# Questions and answers on a minibinder for a phosphatase family protein

The target is a low molecular weight phosphatase family protein from Pseudovibrio.

Target sequence: MQATNLLFVCQTNAFLSLLAEAYCNSIAGPEIRAFSAGPAPASAISKSAKKILFEQGLSEAGLEPKSWDIFALPHAPQPDFLVTLQITNEILLQPNWQVAPKVVHWQLNLNQFDGGSKMTKANATKLFNYISATIDRSLAAGFFSNYMARPPFDLKNIA

Starting binder: SEEEERRIRKVRKYLRYWLRFIKEEAEDYPSREKFEKMFDRESKEFIKKLSIRYDLPLEVVEEIFEEAYKEVFG

Predicted starting complex, target first:
Amino acid sequence: MQATNLLFVCQTNAFLSLLAEAYCNSIAGPEIRAFSAGPAPASAISKSAKKILFEQGLSEAGLEPKSWDIFALPHAPQPDFLVTLQITNEILLQPNWQVAPKVVHWQLNLNQFDGGSKMTKANATKLFNYISATIDRSLAAGFFSNYMARPPFDLKNIA
Amino acid sequence: SEEEERRIRKVRKYLRYWLRFIKEEAEDYPSREKFEKMFDRESKEFIKKLSIRYDLPLEVVEEIFEEAYKEVFG
């Protein structure tokens, strides 16, 4: 049985998309594999992400920012879903995928989490709680199976 | 140069991920001989593509490949 591949994307792949990858893999069954990437990867995982991973008992192993181009390489796991968390206009500049993934926009507005200026510990925790709850609901609803393929589902407005 | 170092770091990361993906695929390959033949051919092709795409001497990319190979398979 081939797993459904989810690619969580944010601009730098240093915080939220890495947390989504780690969390999703920690609770999903073998039918789901989560990855993360970004169009403009940072040099390292953020300190805020490291703190959240530690506090939540999630492993940091194998988590690093990386270019989404890596998932267009031969032999790469083929993304079935491209789940955008926070990304600017670069959605129009996607890699040349071997097979185009279905795009799911979990448009997360960081400003609704305390003005969006500096990442405090409290803001980091709120963002993690939001993304983890969204993943929980999506998996429970079968969103990533063919059963829930319709685009009008807007997870941003459910919370 | 800084630009050349940046290209080298990107090529190194691409090669590390590419090799990790292939290592996972190796478990499902029909035979060791067929895997090794595929691997030798595709590695040579990928090294050439990276050398051209990132404007790096072939021998530089080959050195990066050998280091990444030892890291992933070693």
């Amino acid at each position: 049985m081939q797993a459904t591949n989810l690619l969580f994307v944010c601009q730098t792949n240093a915080f939220l998309s890495l947390l989504a990858e780690a969390y999703c893999n920690s609770i999903a069954g073998p039918e789901i594999r989560a990855f993360s990437a970004g169009p403009a990867p940072a040099s390292a995982i953020s300190k805020s992400a490291k703190k959240i991973l530690f506090e939540q008992g999630l492993s940091e192993a194998g988590l690093e920012p990386k270019s989404w181009d890596i998932f267009a390489l031969p032999h790469a796991p083929q993304p079935d879903f491209l789940v955008t968390l926070q990304i600017t206009n670069e959605i129009l500049l996607q890699p040349n995928w071997q097979v185009a993934p279905k795009v799911v926009h979990w448009q997360l507005n960081l400003n609704q989490f305390d003005g969006g200026s500096k990442m405090t510990k409290a803001n980091a925790t709120k963002l993690f709680n939001y993304i983890s709850a969204t993943i929980d609901r999506s998996l429970a609803a079968g969103f990533f199976s063919n059963y829930m393929a319709r685009p009008p589902f807007d997870l941003k407005n459910i919370a | 140069s800084e630009e050349e170092e940046r290209r080298i770091r990107k090529v190194r990361k691409y090669l590390r991920y590419w090799l990790r993906f292939i290592k996972e695929e190796a478990e499902d390959y029909p035979s060791r001989e067929k895997f090794e033949k595929m691997f030798d051919r595709e590695s040579k092709e990928f090294i050439k593509k990276l050398s051209i795409r990132y404007d790096l001497p072939l021998e530089v990319v080959e050195e990066i490949f050998e280091e990444a190979y030892k890291e992933v398979f070693g």

Everything below, structures and changes in binding alike, is computed; none of it has been measured.

## 1. Y17H with K70E

Y17H plus K70E: keep or toss, binding-wise? The incumbent, meaning the best design so far, is here the starting binder. Its Y17, in helix 1, hydrogen-bonds to the target's E64 and packs against E64, K66 and I70. Its K70, in helix 3, has no steady contact with the target.

Result: Toss; binding is predicted to worsen. H17 keeps all of Y17's contacts, and E70 touches the target no more than K70 did. The losses are nearby: binder K13 gives up its salt bridge with target E64, and binder W18 and F21 no longer pack on target H75. The lost charge pairing may be part of the cost, but this round cannot separate the two changes. The incumbent stays.

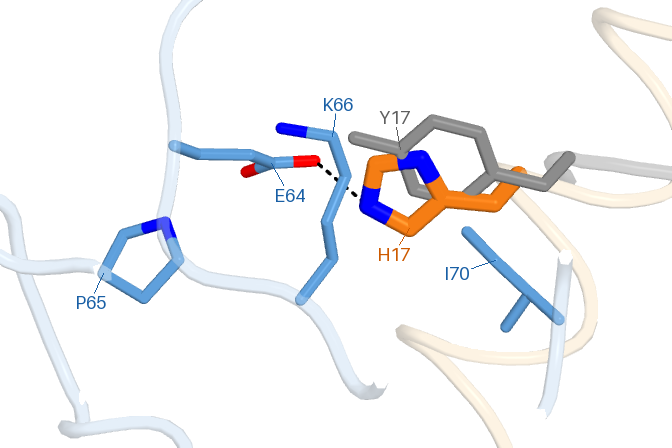
Close-up of Y17H with target residues E64, P65, K66 and I70; the old side chain is gray, the new one orange and the target blue. These views use one predicted model apiece and draw its polar contacts as dashes; only those that persist from model to model count as bonds in the text.

## 2. W18L with E42D

What's the binding verdict on W18L together with E42D? In the incumbent, W18 in helix 1 packs on the target's L73 and H75 and hydrogen-bonds to the backbone of P74. E42, in helix 2, hydrogen-bonds to H75 and packs on it.

Result: Unfavorable: much weaker binding is predicted. The modelling settles on no reliable placement for this variant, so its new contacts can't be read. Leucine has neither tryptophan's broad aromatic surface nor its ability to hydrogen-bond, which probably hurts at position 18. The share due to E42D is unknown. The incumbent stays.

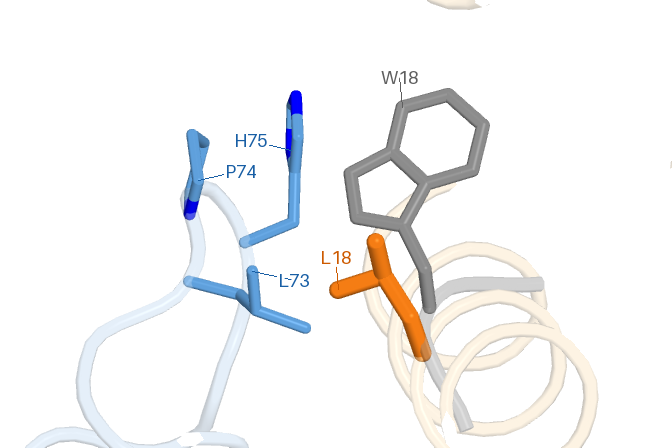
Close-up of W18L, with the variant laid onto the earlier design's pose, beside target residues L73, P74 and H75.

## 3. K13H with W18L

How does pairing K13H with W18L change affinity for the target? Binder K13, in helix 1, forms a salt bridge with target E64 and a hydrogen bond to the backbone of P65. W18 is the tryptophan that packs on target L73 and H75 and bonds to the backbone of P74.

Result: It probably lowers it, and by a large margin. Again the model finds no dependable pose, so there are no new contacts to describe. The loss of tryptophan's ring and hydrogen bond is a plausible contributor, but K13H changes at the same time and its effect is hidden. The incumbent stays.

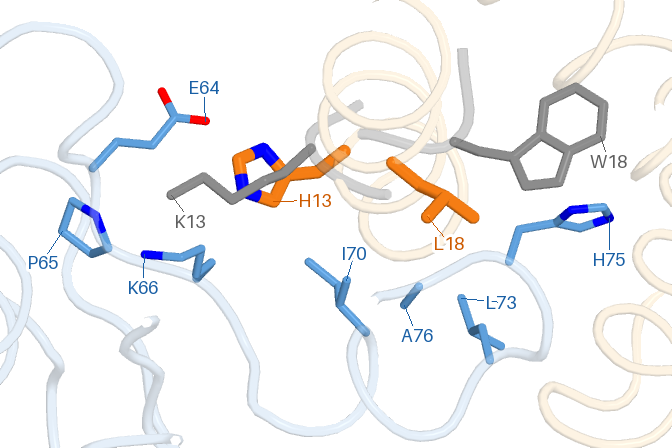
Close-up of W18L and K13H with target residues E64, P65, K66, I70, L73, H75 and A76.

## 4. K13H with F46L

Does the variant carrying K13H and F46L lose or gain affinity relative to the incumbent? I'd be very thankful to know. K13 pairs with the target's E64 and hydrogen-bonds to the backbone of P65. F46, in helix 2, packs on the target's L73.

Result: It is predicted to lose affinity. H13 turns to other neighbors, packing on target K66 and hydrogen-bonding to the backbone of S67, while binder Y14 now also packs on target D69. L46, however, has no lasting contact with the target. Leucine lacks phenylalanine's aromatic ring, so the missing contact with L73 may explain some of the loss, though the two changes are not separated. The incumbent stays.

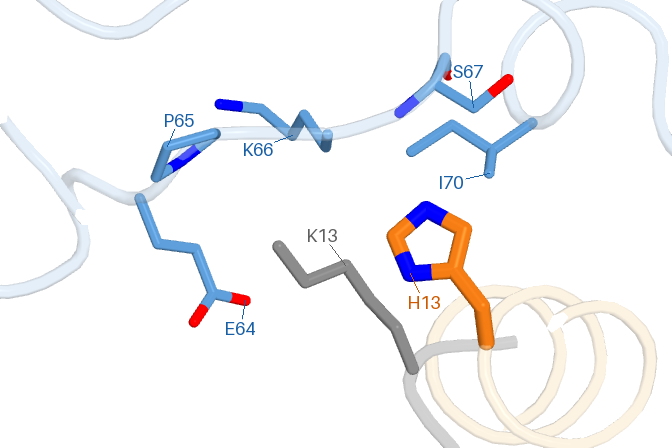
Close-up of K13H with target residues E64, P65, K66, S67 and I70.

## 5. M38W

How does M38W alter the way the binder recognises the target? M38 sits in helix 2 of the incumbent and packs on the target's H75, a residue that several binder side chains share.

Result: Recognition is predicted to worsen badly. No trustworthy pose emerges, so what W38 would touch is unknown. Tryptophan is much bulkier than methionine, and a likely reading is that the space beside H75 doesn't accommodate it. The incumbent stays.

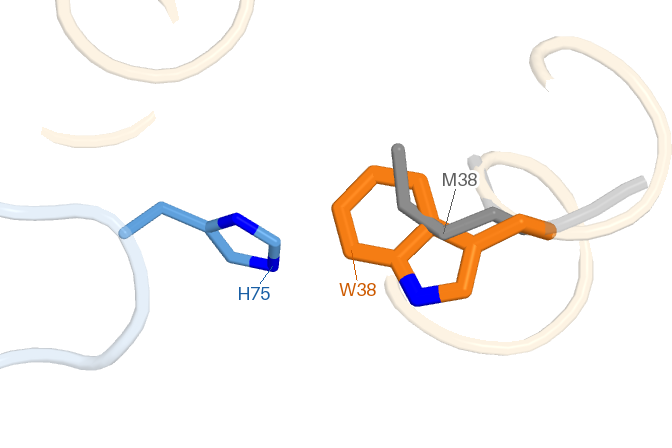
Close-up of M38W, with the variant laid onto the earlier design's pose, beside target residue H75.

## 6. Y17H

Does Y17H, made alone, strengthen the binding of the binder to the target? The incumbent's Y17 both hydrogen-bonds to target E64 and packs on E64, K66 and I70.

Result: No, binding is predicted to get weaker. H17 reproduces every one of those contacts. The one recorded loss is next door, where binder K13 no longer forms its salt bridge with target E64. That lost pairing of opposite charges is a reasonable suspect. With no other change present, this round shows that Y17H is enough to hurt this version of the binder. The incumbent stays.

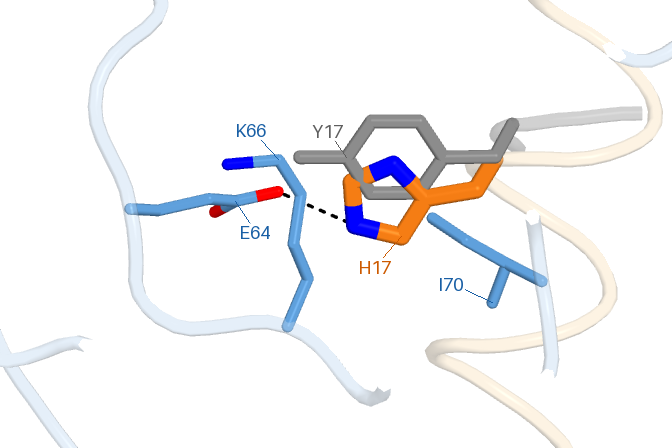
Close-up of Y17H with target residues E64, K66 and I70.

## 7. Y14L with Y17H

Y14L and Y17H together: keep or toss, binding-wise? Y14, in helix 1, hydrogen-bonds to the target's D69 and packs on I70. Y17 hydrogen-bonds to E64 and packs on E64, K66 and I70.

Result: Toss; binding is predicted to be far worse. L14 still packs on target I70 but cannot hydrogen-bond to D69. H17 holds the same contacts as Y17, while binder K13 loses both its salt bridge with E64 and its hydrogen bond to the backbone of P65. The likely trouble is that polar contacts vanish and nothing replaces them. The incumbent stays.

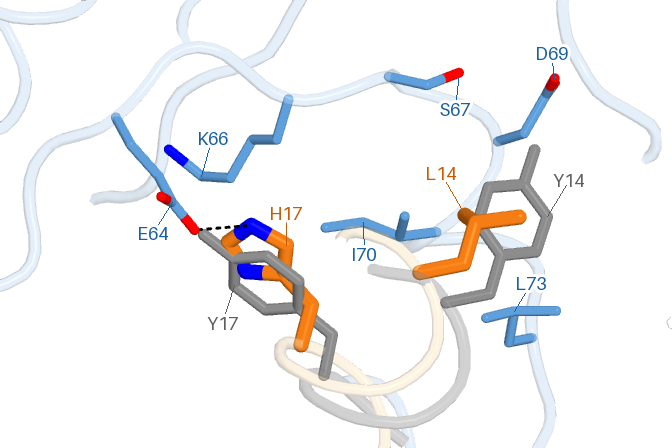
Close-up of Y17H and Y14L with target residues E64, K66, S67, D69, I70 and L73.

## 8. K13H with E42D

What's the binding verdict on K13H combined with E42D? In the incumbent, K13 forms a salt bridge with target E64 and hydrogen-bonds to the backbone of P65. E42 hydrogen-bonds to target H75 and packs on it.

Result: Favorable: stronger binding is predicted. H13 packs on target K66 and hydrogen-bonds to the backbone of S67. D42, a shorter side chain with the same negative charge, keeps the hydrogen bond to H75 but not the packing. Binder Y14 adds packing on target D69. The new contacts around H13 may repay the lost salt bridge, but the credit can't be divided between the two changes. Both are carried forward, and this variant becomes the incumbent.

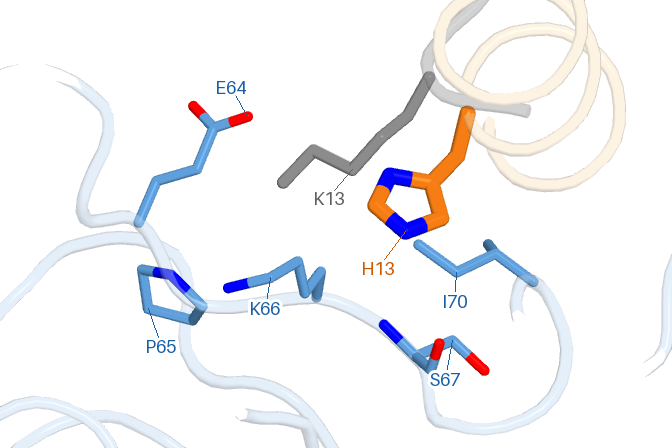
Close-up of K13H with target residues E64, P65, K66, S67 and I70.

## 9. H13V with F46V

How does H13V alongside F46V change affinity for the target? In the new incumbent, H13 packs on target K66 and hydrogen-bonds to the backbone of S67. F46 packs on target L73.

Result: It probably lowers it, by a large margin. V13 still packs on K66 but has lost the hydrogen bond, and V46 no longer reaches the target steadily. Nearby, binder Y17 swaps its hydrogen bond with E64 for one to the backbone of G62, and binder F21 trades packing on H75 for packing on F71. Valine is small and its side chain cannot hydrogen-bond, which fits the losses at both sites. Their separate costs are unknown. The incumbent stays.

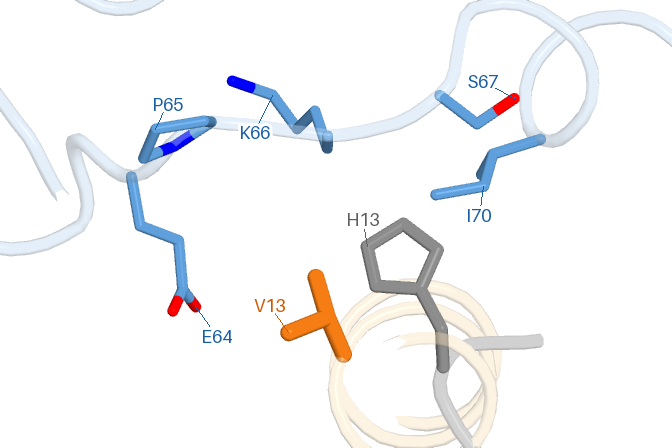
Close-up of H13V with target residues E64, P65, K66, S67 and I70.

## 10. Y14L

Does the Y14L variant lose or gain affinity relative to the incumbent? An answer would be most welcome. Y14 now hydrogen-bonds to target D69 and packs on D69 and I70, in a binder that carries H13 and D42.

Result: It is predicted to gain affinity. L14 packs on target D69, I70 and L73. Binder K10, one helical turn earlier, now forms a salt bridge with D69, packs on it, and hydrogen-bonds to S67. A likely reason is that leucine suits the greasy contacts while the positively charged lysine takes over the acidic D69. Y14L is the only change, so the gain belongs to it in this setting. It is carried forward.

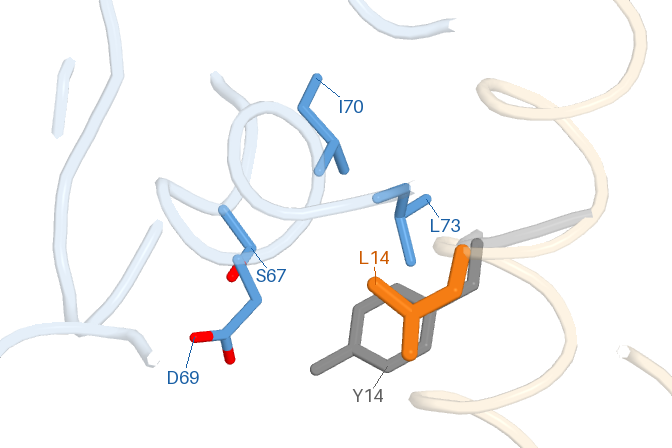
Close-up of Y14L with target residues S67, D69, I70 and L73.

## 11. H13R with F21L

How do H13R and F21L, made together, alter the way the binder recognises the target? H13 packs on target K66 and S67 and hydrogen-bonds to the backbone of S67. F21, in helix 1, packs on target I70, H75, A76 and P77.

Result: Recognition is predicted to worsen greatly. The binder shifts on the target. R13 hydrogen-bonds to the backbone of A42 and P65 instead, L21 retains only faint contact with I70 and P77, and binder K10 loses all its contacts with S67 and D69. Leucine offers less surface than phenylalanine's ring, which may loosen this patch, but either change could be behind the shift. The incumbent stays.

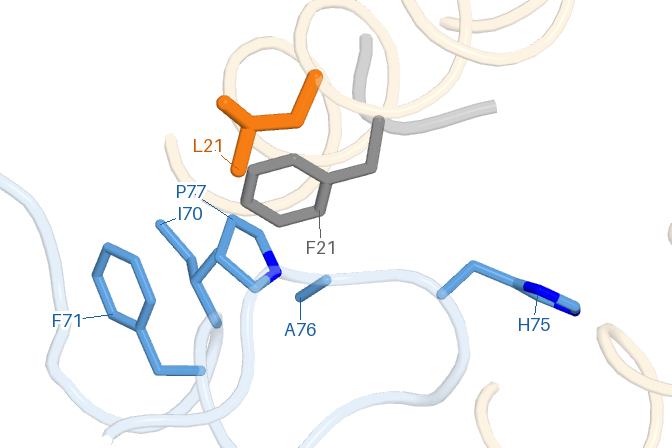
Close-up of F21L with target residues I70, F71, H75, A76 and P77.

## 12. M38H

Does M38H strengthen the binding of the binder to the target? M38, in helix 2, packs on the target's H75.

Result: No, binding is predicted to get much weaker. H38 makes no steady contact with the target, and binder K10 stops packing on target D69. Histidine is more polar than methionine, so it is probably a poorer partner for packing here. The incumbent stays.

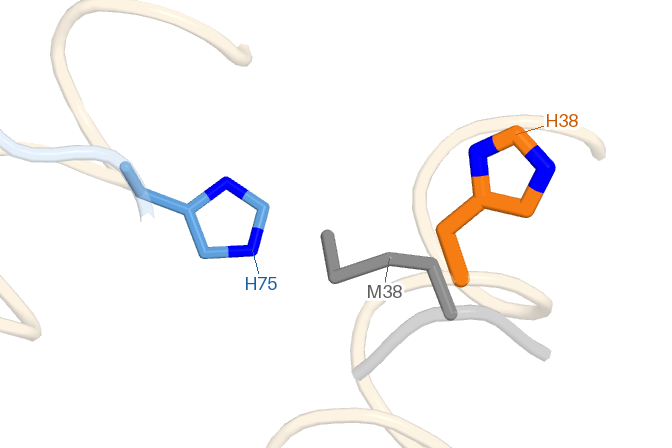
Close-up of M38H with target residue H75.

## 13. I22M

I22M: keep or toss, binding-wise? I22, in helix 1, packs on the target's H75.

Result: Either; binding is predicted to be about the same. M22 packs on H75 just as I22 did, and no other contact changes. Both side chains are hydrophobic and similar in size, which probably makes them interchangeable here. The incumbent stays, with I22 in place.

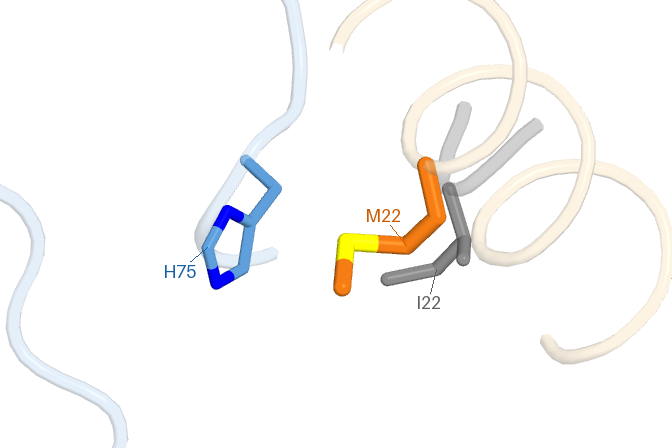
Close-up of I22M with target residue H75.

## 14. Y17H with R20K

What's the binding verdict on Y17H joined with R20K? In the incumbent, which now has H13, L14 and D42, Y17 hydrogen-bonds to target E64 and packs on E64, K66 and I70. R20, in helix 1, forms a salt bridge with E64.

Result: Favorable: stronger binding is predicted. H17 keeps the packing but drops the hydrogen bond, and K20 keeps the salt bridge. Binder R16 gains a salt bridge with E64, and F21 adds packing on target F71, while K10 loses its packing on D69. The extra charge pairing at E64 may help, though neither change is isolated. Both are carried forward.

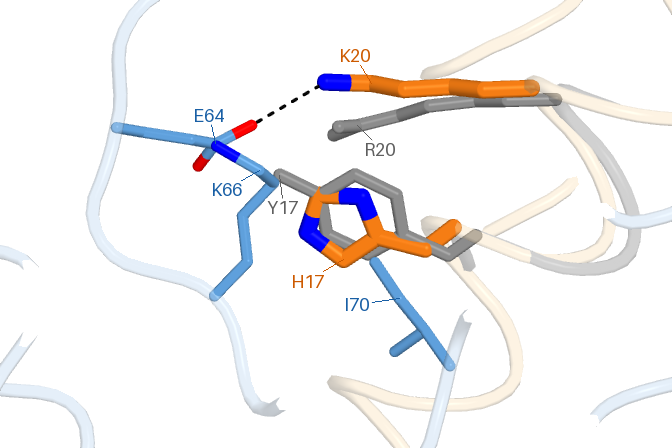
Close-up of Y17H and R20K with target residues E64, K66 and I70.

## 15. R9E with W18L

How does R9E with W18L change affinity for the target? R9, in helix 1, has no steady contact with the target. W18 packs on target L73 and H75 and hydrogen-bonds to the backbone of P74.

Result: It probably lowers it, and greatly. E9 makes no steady contact either. L18 packs on L73, H75 and A76, but the hydrogen bond to P74 is gone, and binder F21 no longer packs on H75 or A76. Leucine cannot replace that bond, a likely part of the cost; the effect of reversing the charge at position 9 is not separated. The incumbent stays.

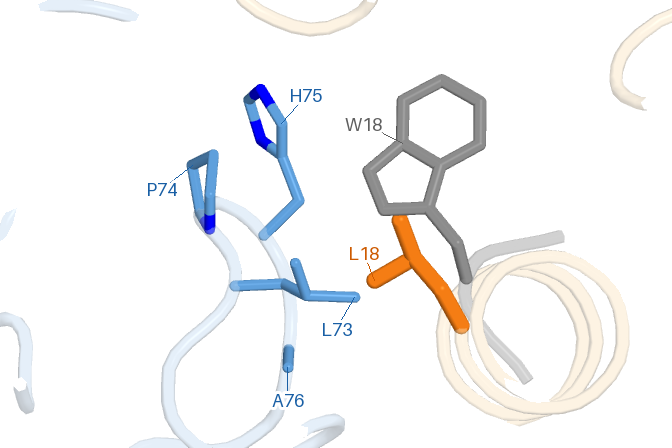
Close-up of W18L with target residues L73, P74, H75 and A76.

## 16. I47Q

Does the I47Q variant lose or gain affinity relative to the incumbent? I'd be grateful to hear. I47, in helix 2, has no steady contact with the target.

Result: It is predicted to lose a great deal of affinity. Q47 doesn't touch the target either, so no direct contact explains the result. Elsewhere, binder E24 loses its salt bridge with target R33 and M38 stops packing on H75, while F39 starts to. Perhaps the hydrophobic isoleucine supports the binder's own fold and polar glutamine does so less well. The incumbent stays.

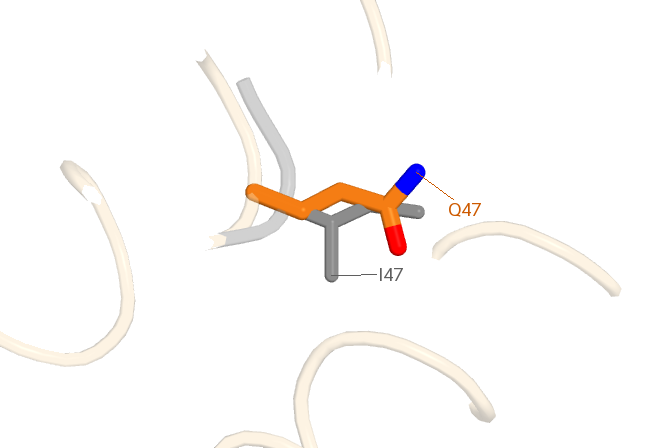
Close-up of I47Q; no target residue is close enough to be drawn.

## Which design comes out best?

The best is the variant from round 14, which carries K13H, Y14L, Y17H, R20K and E42D. It is predicted to bind far better than the starting binder.

Final binder: SEEEERRIRKVRHLLRHWLKFIKEEAEDYPSREKFEKMFDRDSKEFIKKLSIRYDLPLEVVEEIFEEAYKEVFG

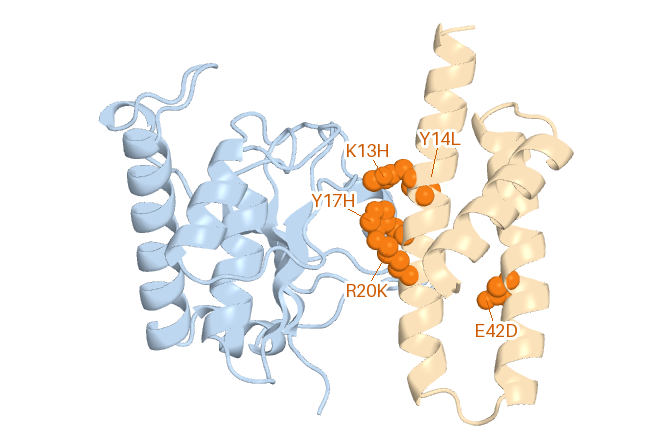
The whole final complex, with the target pale blue, the binder pale orange, and the side chains that differ from the start shown as orange spheres.

## What does this target want from a binder?

The predictions favor a helix 1 that matches a mixed surface. Around target E64 they favor positive charge, supplied in the final design by R16 and K20. Around D69 they favor a lysine at position 10 beside a leucine at 14. That leucine is context-dependent: it did well once K10 could reach D69, and badly when paired with Y17H in the original binder.

Position 17 also depends on its surroundings. Histidine is predicted to hurt the starting binder but sits in the best design, where it arrived with R20K. At 13, histidine can pack on K66 and bond to the backbone of S67; its successful debut came with E42D, so its own share is uncertain.

Around L73 to P77, the predictions favor large hydrophobic and aromatic side chains. Keep W18: every variant with leucine there is predicted to be far worse, although each carried a second change. Keep F21 and F46 too, with the same caution, since their replacements were also tested only in pairs. At H75, M38 looks hard to replace, as both tryptophan and histidine alone are predicted to be very costly, while position 22 accepts isoleucine or methionine. An acidic residue at 42 can hydrogen-bond to H75.

Finally, avoid judging a position by its target contacts alone. I47 has none, yet making it polar is predicted to cost a great deal.